Designing a minibinder for an acyl-CoA thioesterase

A loop tryptophan is the landmark of this site on an acyl-CoA thioesterase from Holophagaceae. Beside it lie a helical histidine and a strand whose backbone is open to pairing. All structures and binding outcomes described here are computed, and none has been measured.

Target sequence: MTPPLTAVVTLEVPFHDVDSMGIVWHGHYLKYFEIARTALLRRVGMDLAEMNASGCVWPVVTCDVKYLRPLRYGQVFRVEATLQDYDCRLKIAYAISDPASGERLTRATTVQFPVDATTGETRYETPAGLVEAIERARA

Starting binder, 65 residues: DLRVVINFMDNTIRLHVGDSPEKKKLAEENGFYFDEDENAWIREDEDGNFFSFFDYYFFYLLLKQ

Predicted structure:
């Protein structure tokens, strides 16, 4: 059994991400997920620039977030990104937790589809080069 | 807790707020309609201004309770 590919980053809530109530606005979470996703794809040797060079762009088509506890100014948090599916899409799961207590704070999933950069049409298969790179990183 | 699903292909936001009457009222007051099959409050924004609906005060009220 090959475990799914995972990457982890540890972040601190920046001052500019919080409102007057001291909590992080929900939209900033997408930025935190993107940082973890970038770390995940770099383990494969594929970041956004390299994926775009393949002739495909990878827009996020859905973002599903369950907010359990808010993030607050100065809070240090762990973001784990796990690649769940890469057959005809990239499905990535995210977990935000308190690194000291292990308490789960947020769960999320993003789905990205491969779109031909020239025609704008959705492709039905993940490019073979990316699949090979993912399989190599999982081995 | 609060679950939010954003679909960028059809520009919809879905809120799952559970059984809280206060959160249900907040969703309705902010232009969401309830879809019984999905058990979710749904809003479409053709301009793609998802985050203008989720200003800090609205988000705070949803998370507060």
């Amino acid at each position: 059994m090959t475990p799914p590919l995972t990457a982890v980053v540890t972040l601190e809530v920046p001052f500019h991400d919080v409102d007057s109530m001291g909590i992080v606005w929900h939209g900033h979470y997408l930025k935190y997920f993107e940082i973890a996703r970038t770390a995940l794809l770099r383990r494969v040797g594929m970041d956004l620039a390299e994926m775009n060079a393949s002739g495909c762009v990878w827009p996020v088509v859905t973002c599903d977030v369950k907010y359990l506890r808010p993030l607050r100014y100065g809070q240090v948090f762990r973001v784990e990104a796990t690649l769940q599916d890469y057959d005809c899409r990239l499905k990535i799961a995210y977990a935000i937790s308190d690194p000291a207590s292990g308490e789960r704070l947020t769960r999320a999933t993003t789905v990205q589809f491969p779109v031909d950069a020239t025609t704008g049409e959705t492709r039905y298969e993940t490019p073979a080069g990316l699949v090979e790179a993912i399989e190599r990183a999982r081995a | 807790d609060l679950r939010v699903v954003i679909n960028f292909m059809d520009n919809t936001i879905r809120l799952h707020v559970g059984d809280s009457p206060e959160k249900k009222k907040l969703a309705e007051e902010n232009g969401f309609y309830f879809d019984e099959d999905e058990n979710a409050w749904i809003r479409e924004d053709e301009d793609g201004n998802f985050f203008s609906f989720f200003d800090y005060y609205f988000f705070y009220l949803l998370l507060k309770q």

The binder's first strand pairs with the target's: binder L2, V4 and I6, followed by loop residue F8, make backbone hydrogen bonds to target Y67, V65, C63 and V61, respectively. Binder F51, F54, Y56, F59, Y60 and L63, in and between the second and third helices, cover a patch that includes target M21, W25, H26 and Y67. Each round mutates the best design so far and is judged against it.

Round 1. Q: With M9W, F51V and F59Y, is the binder predicted to hold the target any differently? A: Not really, so the starting design stays. In the binder's loop, W9 keeps methionine's contact with target V61 and also reaches F113. In the helices, V51 gives up target W25, H26, G27 and L30, while Y59 loses target H26 and Y67. The gain may offset the losses, or those contacts may count for little here.

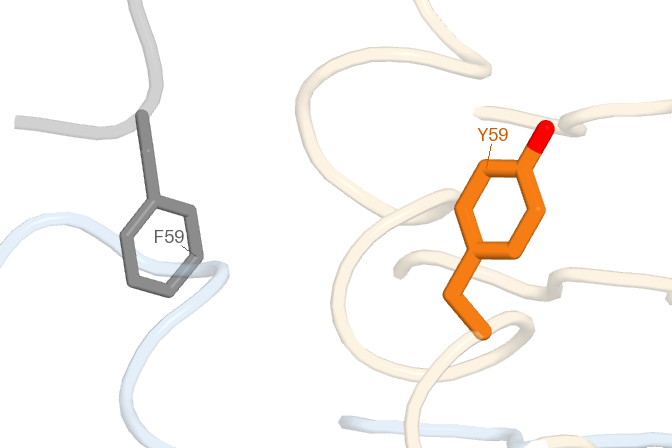
F59Y with the old binder laid onto the new pose, old side chain gray and new orange; target residues, blue in other close-ups, are too distant to draw. Only one of the repeated predictions is pictured each time, with dashes for its possible hydrogen bonds; the description keeps to bonds found in a majority of the models.

Round 2. Q: Do F51E, F54Y and F59L improve the modelled fit? A: No, predicted binding is about the same, and none is kept. Binder E51 only grazes target W25, and binder L59 only grazes target H26. Loop residue 54, which lay against target H26, now also covers W25 and G27 and makes a backbone hydrogen bond to W25. The tyrosine may be covering surface that F51 vacates.

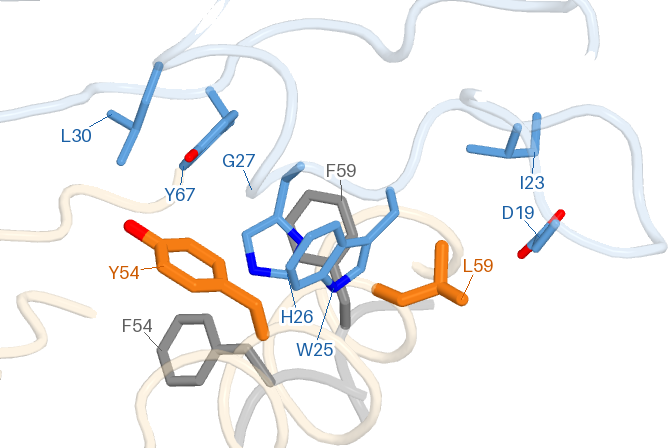
F54Y and F59L near target W25, H26, G27 and Y67.

Round 3. Q: Weaker or stronger in prediction: the binder with D55T? A: Neither, and the starting design stays. The loop aspartate brushes target W25, whereas threonine rests against target H26. Removing the charge and adding this contact makes no clear difference by itself.

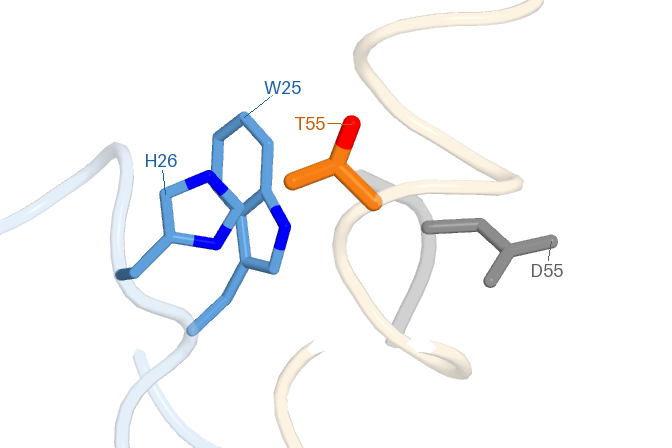
D55T beside target W25 and H26.

Round 4. Q: Do F8V, D55L and F59I weaken or strengthen the predicted grip? A: They weaken it and are dropped. The variant has no reliable placement, so its contacts are unknown. Previously, binder F8 lay on target V60 and V61, binder D55 skimmed target W25, and binder F59 met target H26 and Y67. Smaller, branched side chains may fill the two rings' spaces poorly, but no single mutation can be blamed.

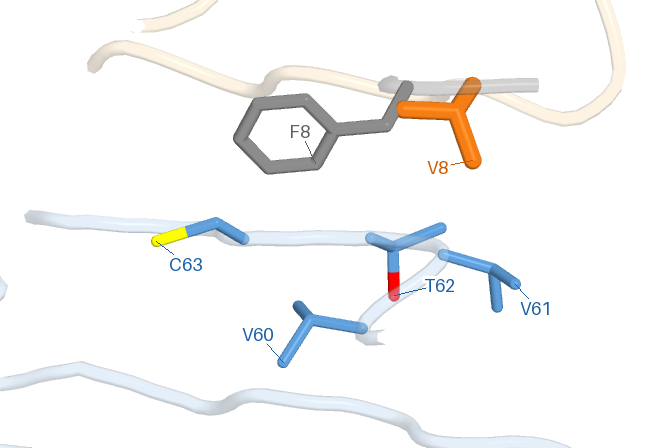
F8V with target V60, V61, T62 and C63.

Round 5. Q: If we swap in D1E, L2P and L26K, does the predicted hold change? A: Yes, it is far weaker, with no dependable bound arrangement, and the mutations are discarded. Binder D1 had a salt bridge to target K66, which glutamate could in principle keep, and L26 in the binder's first helix had no lasting target contact. The likeliest culprit is L2P: proline lacks an amide hydrogen and restricts the backbone just where it paired with target Y67.

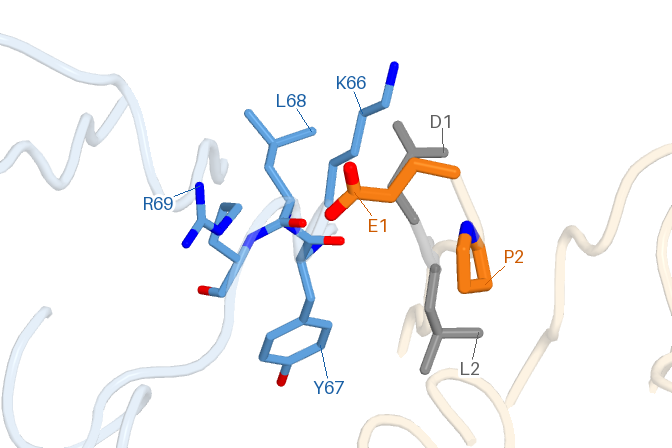
D1E and L2P laid onto the earlier design's pose, near target K66, Y67 and L68.

Round 6. Q: Do N7L, F51V and Y60S improve complementarity? A: No, predicted binding worsens and the binder's position becomes uncertain, so they are dropped. Binder N7 had rested on target T62, binder F51 on the patch around target W25, and binder Y60 on target M21. F51V was tolerated in round 1, so suspicion leans toward the other mutations or the combination.

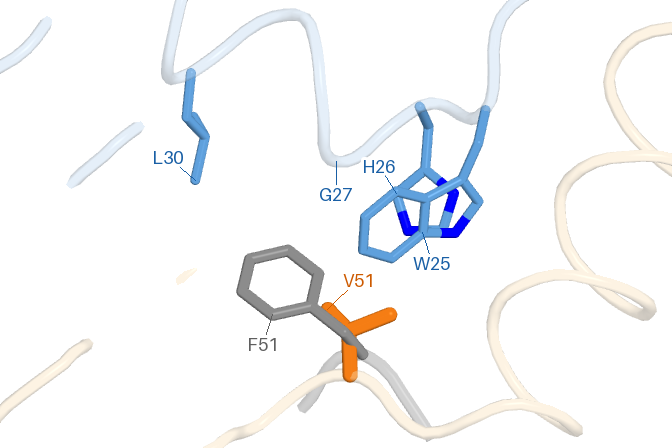
F51V with target W25, H26, G27 and L30.

Round 7. Q: Weaker or stronger: the binder with D1M, F54L and L63F? A: Stronger, as predicted by the modelling, and all three carry forward. At the binder's tip, M1 still lies against target K66 and L68, though the salt bridge is gone. Binder L54 stays against target H26 and gains backbone hydrogen bonds to W25 and H26. In the third helix, F63 extends leucine's contact with target Y67 across L68, R69 and P70. A better seated loop and a broader nonpolar face plausibly help, but their shares cannot be separated.

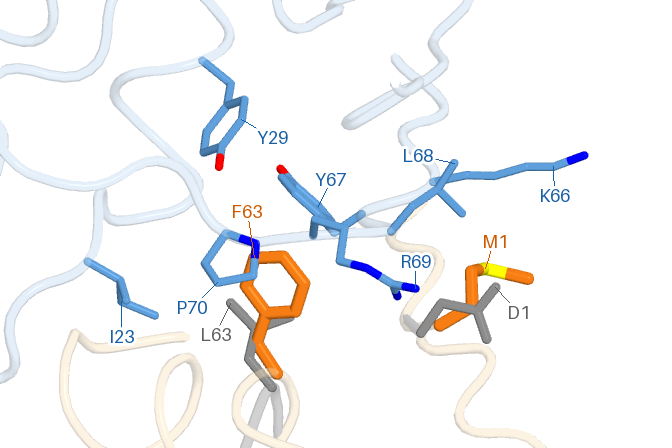
L63F and D1M near target K66, Y67, L68, R69 and P70.

Round 8. Q: Does A27L loosen or tighten the computed grip? A: It loosens it, so alanine stays. Neither residue at this position in the first helix steadily touches the target, yet binder F59 loses its contact with target W25. The larger side chain may disturb the binder's own packing and shift the interface from a distance.

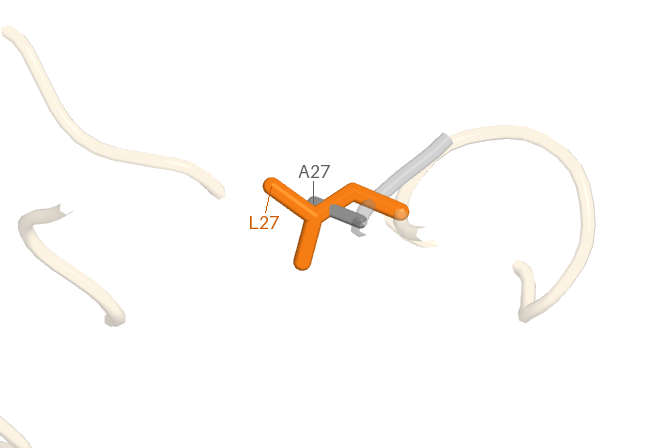
A27L, with no target residue near enough to draw.

Round 9. Q: With V4S, N7S and F51Q, is the binder expected to hold on differently? A: Yes, far more weakly, and they are rejected. No trustworthy complex emerges. Binder V4 had paired with target V65 and leaned on Y67, binder N7 had met target T62, and binder F51 had covered target W25, H26 and G27. Serine favors strands less than valine and offers less nonpolar surface, which may undermine the pairing.

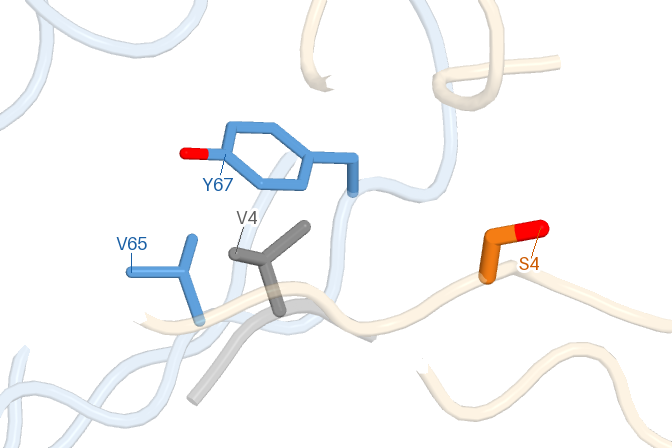
V4S laid onto the earlier design's pose, beside target V65 and Y67.

Round 10. Q: Do V4F, F59Q and F63D improve the fit? A: No, predicted binding is far worse, with no settled placement, and none is kept. All three original side chains touched target Y67; binder F59 also met target I23, W25 and H26, and binder F63 reached target P70. Polar or charged replacements probably suit this surface poorly, and a ring at binder position 4 may crowd it.

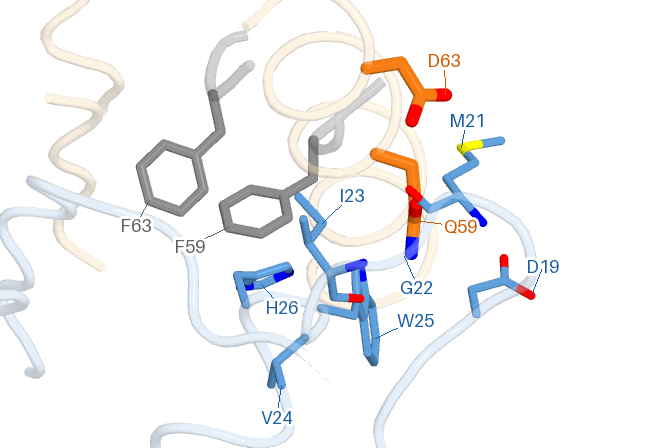
F59Q and F63D laid onto the earlier design's pose, with target M21, I23, W25 and H26.

Round 11. Q: Weaker or stronger in the model: V5N, Y56I and Y57L? A: Weaker, so they are dropped. On the strand, N5 replaces packing against target D64 with a hydrogen bond. In the third helix, however, I56 loses target D19 and W25, and L57 loses target M21. Binder L54 also loses its hydrogen bond to target W25, and binder F59 leaves target W25 and Y67. The new bond apparently cannot make up for a loosened helix.

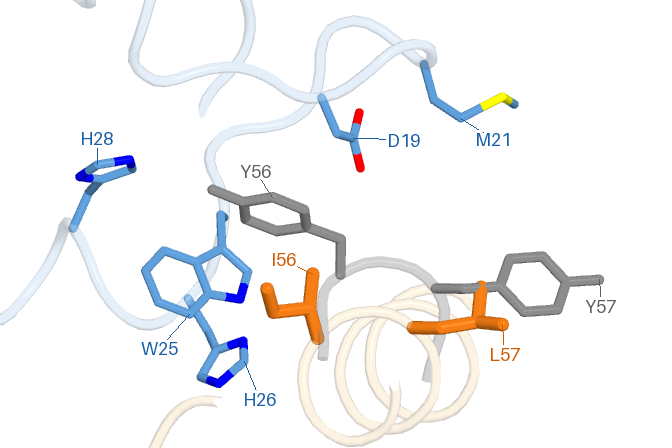
Y56I and Y57L near target D19, M21 and W25.

Round 12. Q: Do V5K, I6T and L54S weaken or strengthen the predicted grip? A: They weaken it greatly, leave the binding geometry unresolved, and are discarded. Binder V5 had touched target D64, binder I6 had paired with target C63, and binder L54 had bonded to target W25 and H26. Lysine might complement D64, but losing nonpolar bulk at binder positions 6 and 54 may unseat both strand and loop.

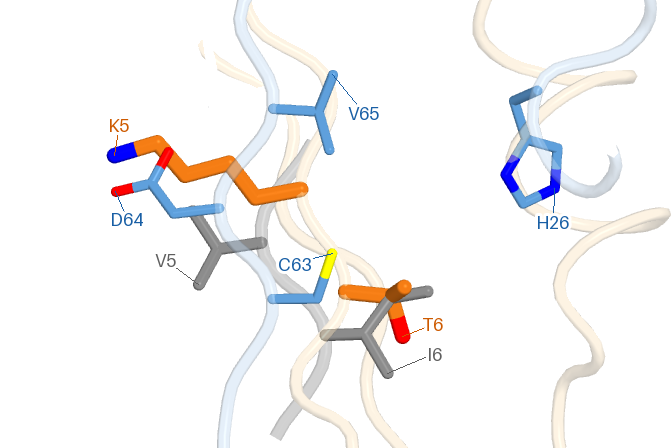
I6T and V5K laid onto the earlier design's pose, near target H26, C63, D64 and V65.

Round 13. Q: If we introduce F8I, M9I and L54S, does the modelled hold change? A: Yes, it falls sharply, and none is retained. The variant cannot be placed with any certainty. Binder F8 and M9 had both rested on target V61, and branching close to the backbone may fit badly there. L54S, which removes leucine's bulk beside target H26, again accompanies a large loss, though never alone.

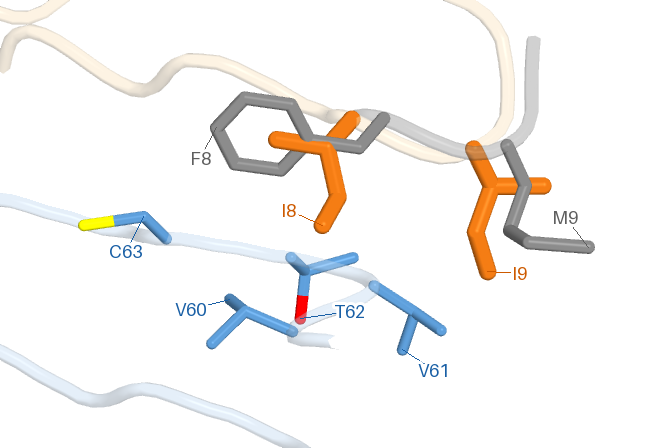
F8I and M9I laid onto the earlier design's pose, with target V60, V61, T62 and C63.

Round 14. Q: Does K64L improve complementarity? A: Yes, predicted binding improves, and it joins the best design so far. The lysine near the end of the third helix had no stable target contact, whereas leucine settles against target I23 and P70. This mutation is tested alone, and its benefit likely comes from burying nonpolar surface on both partners.

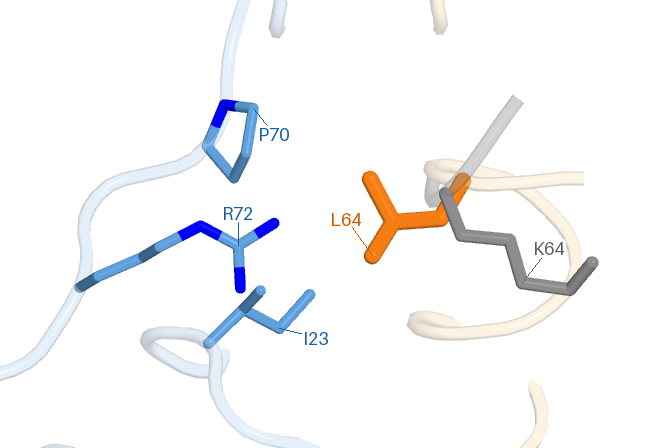
K64L near target I23, P70 and R72.

Round 15. Q: Weaker or stronger in prediction: N7D, F8Y and Y56P? A: Neither, so the round 14 design stays. Binder D7 still touches target T62, and binder Y8 preserves the packing on target V60 and V61 and the backbone bond to V61. Binder P56 keeps target W25 but loses D19. Largely conserved contacts are consistent with the unchanged result.

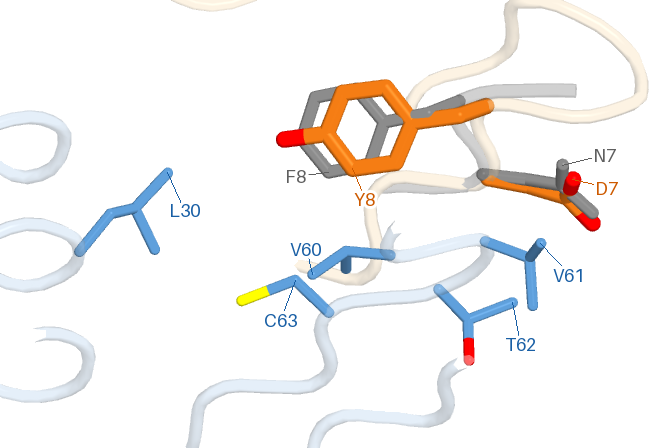
F8Y and N7D with target L30, V60, V61 and T62.

Round 16. Q: Do M9K, E22D and L54F loosen or tighten the expected grip? A: They loosen it and are dropped. Binder K9 scarcely reaches target V61, where methionine had packed, and binder position 22 remains out of steady contact. Restoring F54 loses the hydrogen bonds to target W25 and H26 along with the packing on H26. This supports a preference for leucine, although a charge beside target V61 may also cost something.

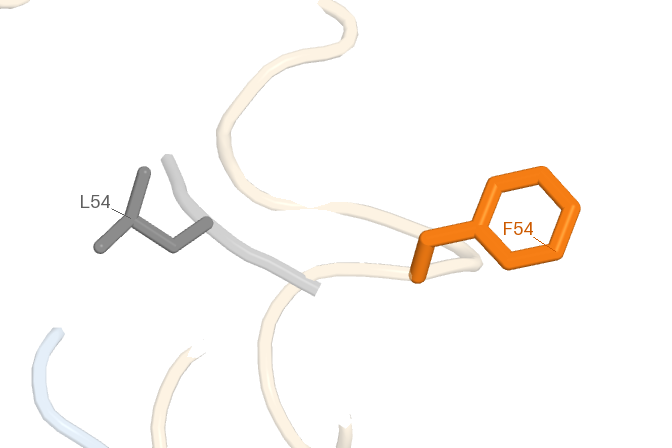
L54F with the old binder laid onto the new pose and no target residue close enough to draw.

Round 17. Q: With F8Y, D55T and Y56P, is the binder predicted to hold on differently? A: Yes, it holds better, and all three are kept. Their contacts hardly change: binder Y8 stays on target V60 and V61, binder T55 brushes target W25, and binder P56 meets target D19 and W25. Elsewhere, binder F51 gains a backbone hydrogen bond to target H26. D55T was neutral in round 3, as were the other two alongside N7D in round 15. Threonine and proline may together shape the entry to the third helix, or N7D may have masked a benefit.

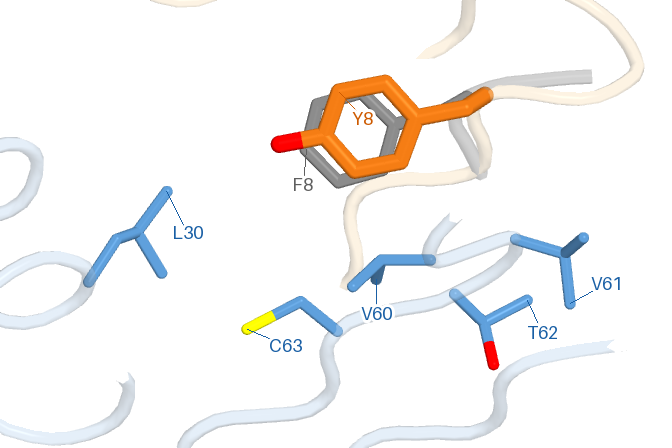
F8Y with target L30, V60, V61, T62 and C63.

The round 17 design is the best overall. It carries D1M, F8Y, F54L, D55T, Y56P, L63F and K64L, and is predicted to bind far better than the start, with a confidently modelled interface.

Final sequence: MLRVVINYMDNTIRLHVGDSPEKKKLAEENGFYFDEDENAWIREDEDGNFFSFLTPYFFYLLFLQ

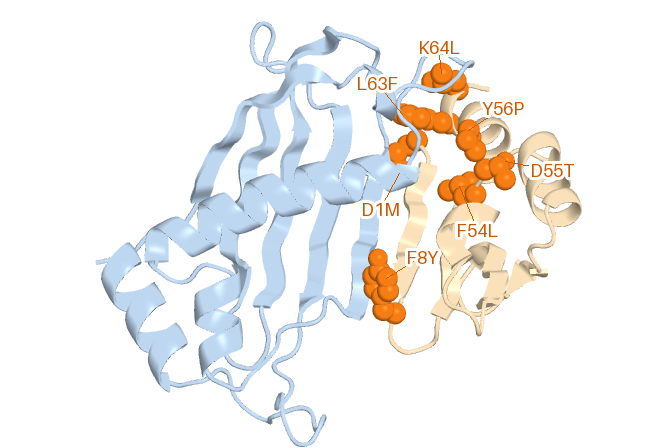
The whole final complex, target pale blue and binder pale orange, with side chains that differ from the start as orange spheres.

The predictions favor a binder that pairs its backbone with target V61, C63, V65 and Y67 through positions 8, 6, 4 and 2. They favor an aromatic ring at 8 and nonpolar side chains at 2, 4, 6 and 9. The salt bridge from binder R3 to target D64 persists but is untested, while the one to target K66 appears dispensable.

Around target W25 and H26, the favored design has leucine at 54 and threonine and proline at 55 and 56. Its Y57 and Y60 cover target M21, while phenylalanine at 63 and leucine at 64 extend the packing across target Y67, P70 and I23. Binder F51 and F59 also line the interface, though some replacements are tolerated.

The predictions argue against proline in the pairing strand, small polar residues at 4, 6 or 54, valine or isoleucine at 8, charge at 9, 63 or 64, and extra bulk at 27. Of these warnings, only those at 27 and 64 rest on single mutations; the rest are inferred from combinations.